Engineer: The target is a MarR family transcriptional regulator from Thomasclavelia.

Target sequence: MKDYEVMFSLNKLAGNIANYANARLKPYGLTFTQLSVLIFLADNQDRTINQKDISMEFDVSHATTVGIVARMHGRSLVKVKACESDRRITNVIITDHGKDMIVQTRKVQEELVQLFSKCLDETEMTNFFKLINKINQVFKT

Starting minibinder: MYNKPVEEMTFRQLAETKMYEMLKFATSVKLRQATARIRKRYPGLTLEEAQYLSDEVLEEEARQ

A model of the two together, with the target as the first chain:
Amino acid sequence: MKDYEVMFSLNKLAGNIANYANARLKPYGLTFTQLSVLIFLADNQDRTINQKDISMEFDVSHATTVGIVARMHGRSLVKVKACESDRRITNVIITDHGKDMIVQTRKVQEELVQLFSKCLDETEMTNFFKLINKINQVFKT
Amino acid sequence: MYNKPVEEMTFRQLAETKMYEMLKFATSVKLRQATARIRKRYPGLTLEEAQYLSDEVLEEEARQ
Repeated sequence: MKDYEVMFSLNKLAGNIANYANARLKPYGLTFTQLSVLIFLADNQDRTINQKDISMEFDVSHATTVGIVARMHGRSLVKVKACESDRRITNVIITDHGKDMIVQTRKVQEELVQLFSKCLDETEMTNFFKLINKINQVFKT
Repeated sequence: MYNKPVEEMTFRQLAETKMYEMLKFATSVKLRQATARIRKRYPGLTLEEAQYLSDEVLEEEARQ
């Protein structure tokens, strides 16, 4: 398989995942991007999360993160608060509404998990992500 | 997600962890693609302005 064909397939996979998840999330008024960020925040409530942490987790620019967080803040999914020690840093805190949205979308999350579980067995699942991570490390600067 | 090595996870826990990894992957790819589309359609915008708008464009597309 040529490298170009591999990259095209990965872009198509990302689009298929996004389209499927967004269609299932539409009744909740939530995008798959916003759900992903909510899961990250909920999973890390034991520490302070700032916008840079989100940028690193999702491998996106700071400007992209600011836009995501602004929209989520406008929908009351998160609160934003300037860091006391450095006001250029913006802390992001999941709200009760954001946590409730995770609960409300649990069935969609379970559907996505079920799709992966039917598609790939345990060994295939582990190897698939191991290979993706291995390739990704080759191109990191 | 689960705070333990992959080898100690049940298949269900592994699938949940990998579902989240795939959502992160799709998020990164789709936001970058949206940024590129914005810059092509609005060549006067800076890279940072297009990046800022990328999630808004994705949300608008999802509502359609």

Analyst: All structures and effects on binding here are computed, not measured.

Engineer: What happens with phenylalanine 11 to isoleucine plus leucine 23 to glutamate, in the binder's first helix?

Analyst: Predicted affinity falls sharply. Originally, Phe11 rests against the target's Ser117, Asp121 and Glu122, while Leu23 grazes its Ile17, Phe32, Ser36 and Leu112. The variant cannot be placed reliably. A charge may suit that mostly hydrophobic patch poorly, but either substitution could be responsible. The start remains the best design so far.

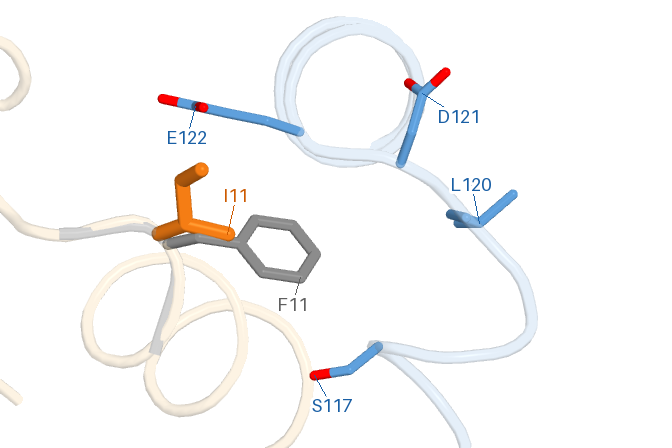
Phenylalanine 11 to isoleucine, overlaid on the earlier pose near target Ser117, Asp121 and Glu122, with the old side chain gray, the new orange and target residues blue. Each close-up shows one of several predicted models, with close polar atoms joined by dashes; the text counts only contacts that most of the models share.

Engineer: And leucine 23 to valine alone?

Analyst: It is predicted to be deleterious. Valine meets target Phe32, but binder Ala26 loses that residue, and binder Tyr20 loses target Phe40 and its hydrogen bond to Glu57. The shorter, branched side chain may shift how the helix sits.

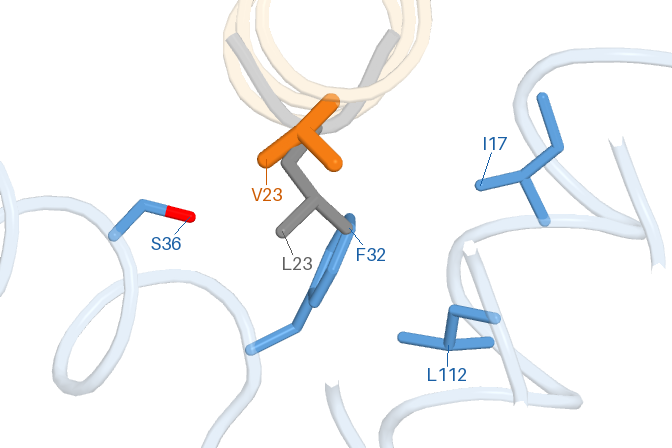
Leucine 23 to valine, with target Ile17, Phe32, Ser36 and Leu112.

Engineer: Glutamate 16 to arginine with leucine 23 to arginine?

Analyst: That variant is expected to be a much weaker binder. Glu16 originally lies against target Val113, and no dependable pose emerges after the change. Charge at position 23 is again a suspect, though not isolated.

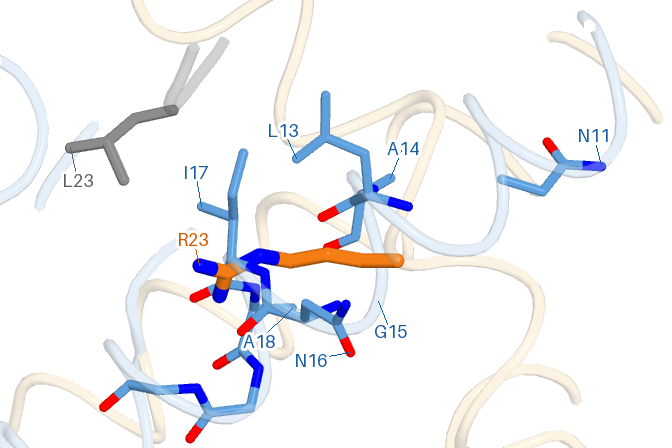
Leucine 23 to arginine, overlaid on the earlier pose near target Ala14, Ile17 and Ala18.

Engineer: What about tyrosine 20 to arginine, also in the first helix?

Analyst: It is predicted to be neutral, so it is not kept. Tyrosine contacts the target's Ile39 and Phe40 and hydrogen-bonds to its Glu57. Arginine retains Ile39 and forms a salt bridge with target Asp43, which may compensate for the losses. Elsewhere, binder Glu56 loses its salt bridge to target Arg71.

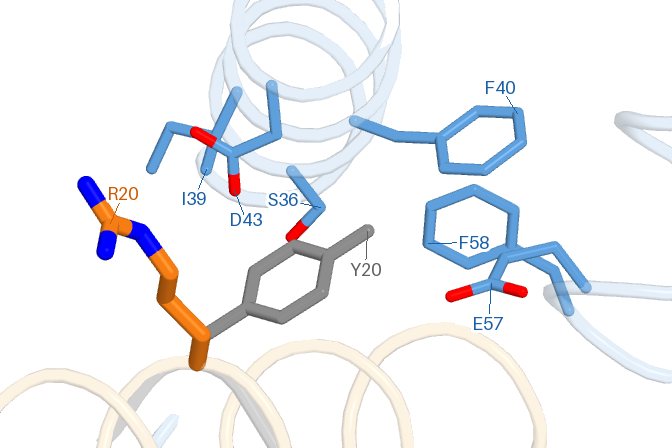
Tyrosine 20 to arginine, with target Ile39, Phe40, Asp43 and Glu57.

Engineer: Leucine 23 to isoleucine, plus leucine 58 to isoleucine in the second helix?

Analyst: Predicted affinity falls. Ile23 sits closer against the target's Ile17, Phe32 and Leu112, while position 58 stays peripheral. Binder Tyr20 trades target Phe40 and Glu57 for Phe32 and Ser36, and binder Leu14 leaves target Met125. Those losses may outweigh the gains.

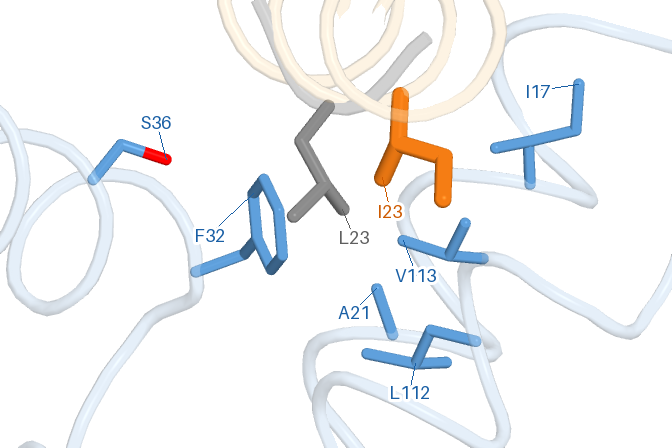
Leucine 23 to isoleucine, with target Ile17, Phe32 and Leu112.

Engineer: How does leucine 23 to aspartate with lysine 24 to tyrosine fare?

Analyst: The pair is predicted to be strongly deleterious, with no trustworthy pose. Lys24 originally lies along target Phe58 and forms a salt bridge with Glu57. Tyrosine cannot supply that charge, and aspartate brings one to a hydrophobic patch, so both could contribute.

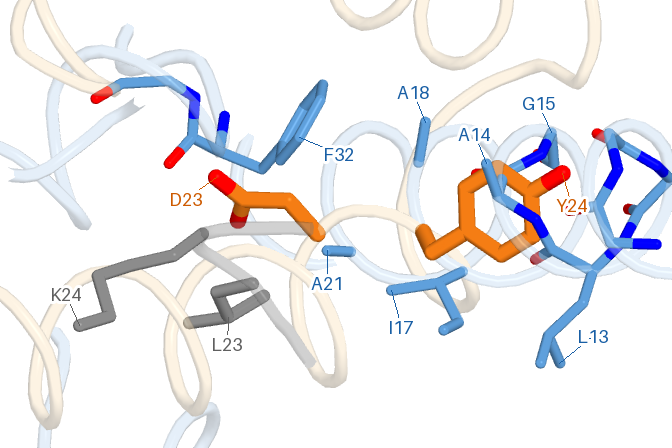
Lysine 24 to tyrosine and leucine 23 to aspartate, overlaid on the earlier pose near target Ala14, Ile17 and Phe32.

Engineer: And leucine 23 to phenylalanine?

Analyst: It is expected to give a weaker binder. The ring reaches the target's Ile17, Phe32 and Leu112, but binder Tyr20 and Ser28 lose hydrogen bonds to target Glu57 and the Phe58 backbone, respectively. Filling this space seems to disturb neighboring contacts.

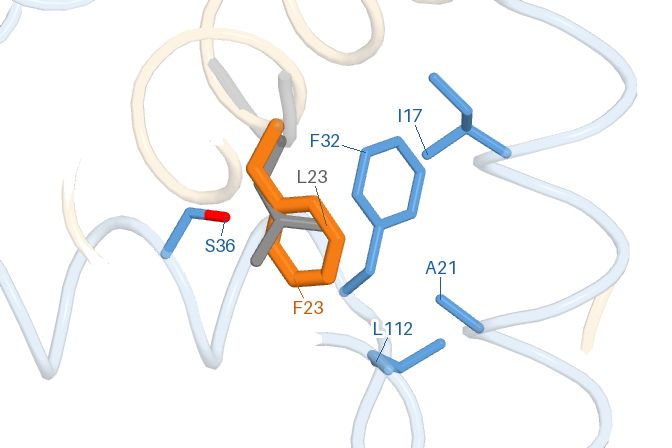
Leucine 23 to phenylalanine, with target Ile17, Phe32 and Leu112.

Engineer: Phenylalanine 11 to isoleucine together with tyrosine 20 to leucine?

Analyst: Predicted affinity falls. Ile11 only brushes target Glu122, giving up the ring's broader contact. Leu20 keeps target Ile39 but loses Phe40 and cannot hydrogen-bond to Glu57. Either reduction could matter.

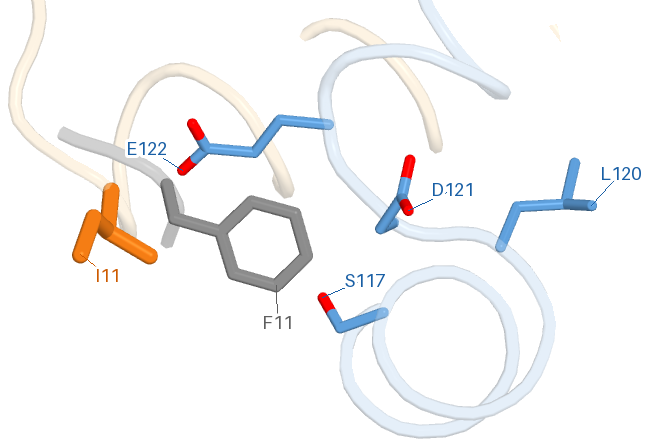
Phenylalanine 11 to isoleucine, with target Ser117, Leu120, Asp121 and Glu122.

Engineer: What about alanine 26 to tryptophan with arginine 32 to phenylalanine, further along the first helix?

Analyst: Predicted affinity falls steeply. Trp26 keeps alanine's contacts with target Ala14 and Ile17 but loses Phe32, perhaps for lack of room. At binder position 32, the salt bridge and backbone hydrogen bond to target Asp59 vanish without a stable replacement. The two effects cannot be separated.

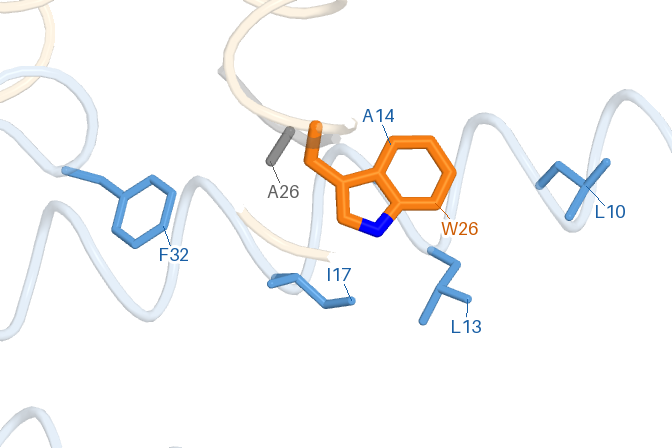
Alanine 26 to tryptophan, with target Ala14, Ile17 and Phe32.

Engineer: Glutamate 48 to isoleucine, in the second helix?

Analyst: This is predicted to be highly deleterious, and the variant has no reliable placement. Glu48 simply rests against target Ala63, which does not explain so large an effect.

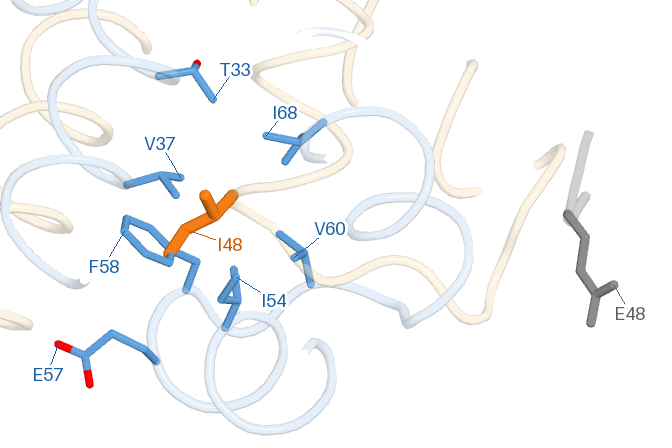
Glutamate 48 to isoleucine, overlaid on the earlier pose near target Glu57, Phe58 and Val60.

Engineer: And tyrosine 20 to valine?

Analyst: A far weaker binder is expected, with no convincing pose. Valine is probably too short to replace tyrosine against target Ile39 and Phe40, and it cannot bond to Glu57. Alongside arginine and leucine, this suggests the position prefers length and a polar tip.

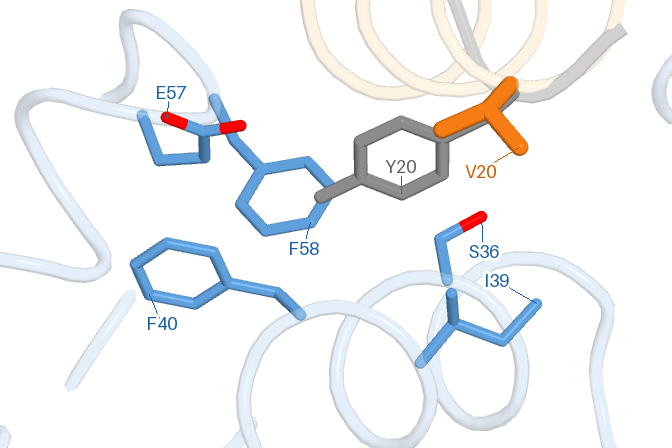
Tyrosine 20 to valine, with target Ile39, Phe40 and Glu57.

Engineer: What does glutamate 59 to serine do in the second helix?

Analyst: Predicted affinity is about unchanged, so the start is still the best design so far. Glutamate touches the target's Thr31, hydrogen-bonds to its Gln34 and forms salt bridges with its Arg71 and Arg75. Serine offers only a hydrogen bond to Arg71, so those bridges may contribute little overall.

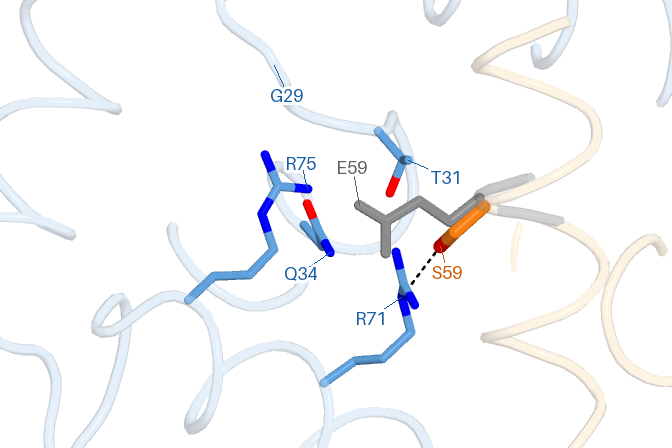
Glutamate 59 to serine, with target Thr31, Gln34, Arg71 and Arg75.

Engineer: Leucine 31 to histidine, in the first helix?

Analyst: Predicted affinity rises, making this the best design so far. Leucine contacts target Thr64, whereas histidine also reaches Thr33 and Ile68. A flat, polar ring plausibly suits this mix of hydroxyl and hydrocarbon groups. Other contacts shift too: binder Phe25 gains target Leu13, while binder Thr27 loses target Thr33. His31 is carried forward.

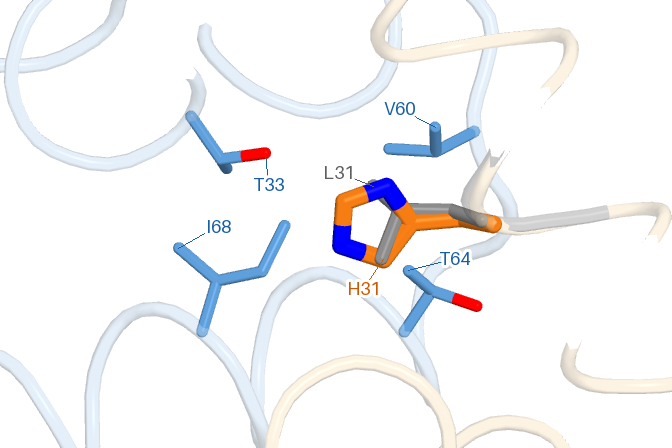
Leucine 31 to histidine, with target Thr33, Val60, Thr64 and Ile68.

Engineer: On that design, what about glutamine 51 to isoleucine in the second helix?

Analyst: It is predicted to be severely deleterious, leaving the pose uncertain. Gln51 lies against target Ser61 and Ala63, with a hydrogen bond to Ser61 and one through backbone to Thr64. Isoleucine lacks the side-chain amide, which likely helps anchor this region.

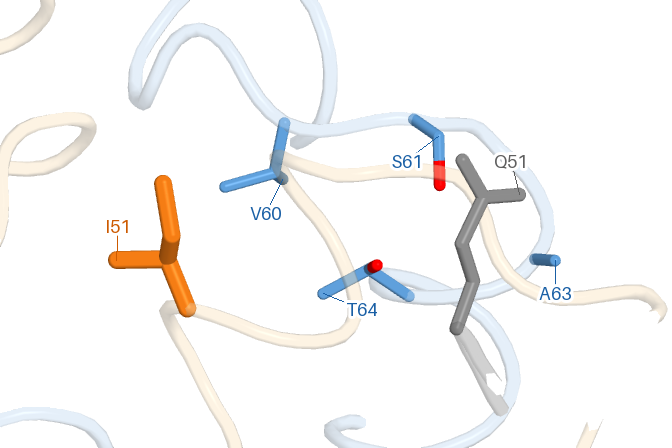
Glutamine 51 to isoleucine, overlaid on the earlier pose near target Ser61, Ala63 and Thr64.

Engineer: Leucine 23 to tyrosine with threonine 27 to phenylalanine?

Analyst: Together they are predicted to be neutral and are not kept. Tyr23 settles against the target's Ile17, Ala21 and Leu112. Position 27 extends from target Phe58 alone to a patch including Phe32, Val37 and Ile68. However, binder Met19 loses target Leu112 and Val113, and binder Tyr20 loses target Ile39, possibly cancelling the gains.

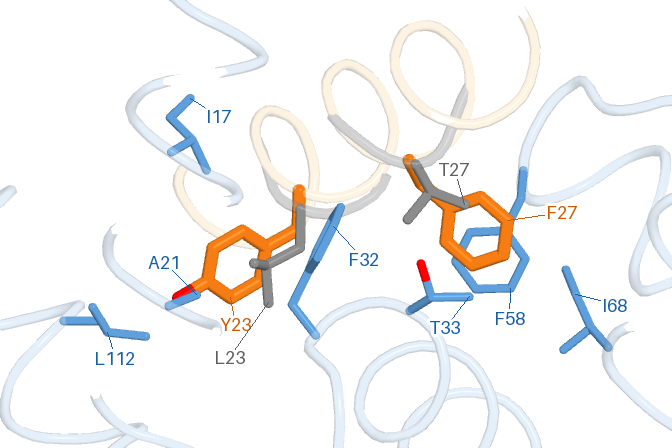
Threonine 27 to phenylalanine and leucine 23 to tyrosine, with target Ile17, Phe32, Phe58 and Leu112.

Engineer: And lysine 18 to leucine in the first helix, with glutamate 56 to glycine in the second?

Analyst: This variant is expected to be a stronger binder, and both substitutions are kept. Lys18 contacts target Met125 and Phe129; leucine adds Phe116 and Phe128, and probably suits that hydrophobic cluster better. Gly56 nearly loses glutamate's contact with target Arg71. In the binder's opening loop, Val6 now meets target Phe129, and Glu7 forms a salt bridge with target Lys130. Neither substitution can be credited alone.

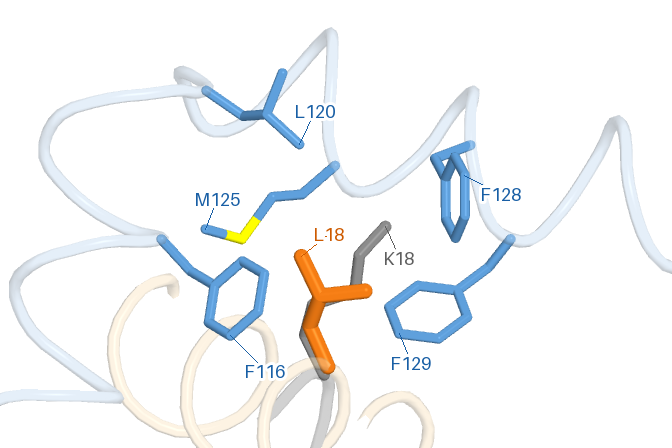
Lysine 18 to leucine, with target Phe116, Met125, Phe128 and Phe129.

Engineer: Which design is best overall?

Analyst: The one carrying Leu18, His31 and Gly56. Its predicted affinity is far above the start's, and its interface is modelled with confidence.

Final sequence: MYNKPVEEMTFRQLAETLMYEMLKFATSVKHRQATARIRKRYPGLTLEEAQYLSDGVLEEEARQ

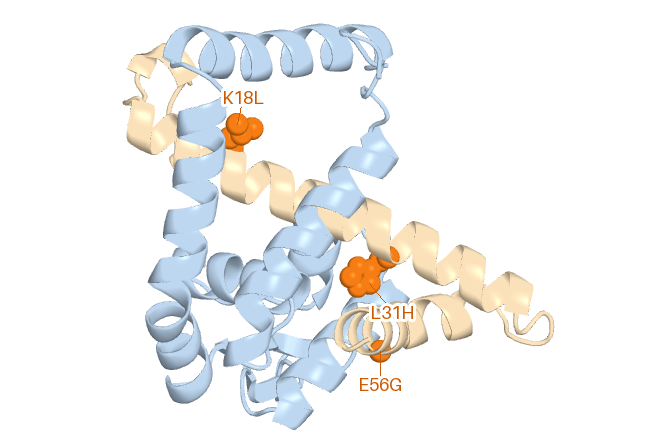
The final complex, with the target pale blue, the binder pale orange and side chains that differ from the start as orange spheres.

Engineer: What does this target want from a binder?

Analyst: The predictions favor a hydrophobic face on the first helix, with Leu18, Met19 and Met22 around target Phe116, and a polar ring at position 31 by target Thr33 and Thr64. They also favor a long, polar-tipped side chain at binder position 20, glutamate at 48 and glutamine at 51. Keeping the binder's Phe11, Lys24, small Ala26 and Arg32 looks prudent, though that evidence comes from paired substitutions. Position 59 tolerates serine.

They argue against valine at 20, isoleucine at 48 or 51, and probably any charge at 23, where no replacement tried improves on leucine. Extra bulk brings no predicted gain when neighboring contacts are lost with it.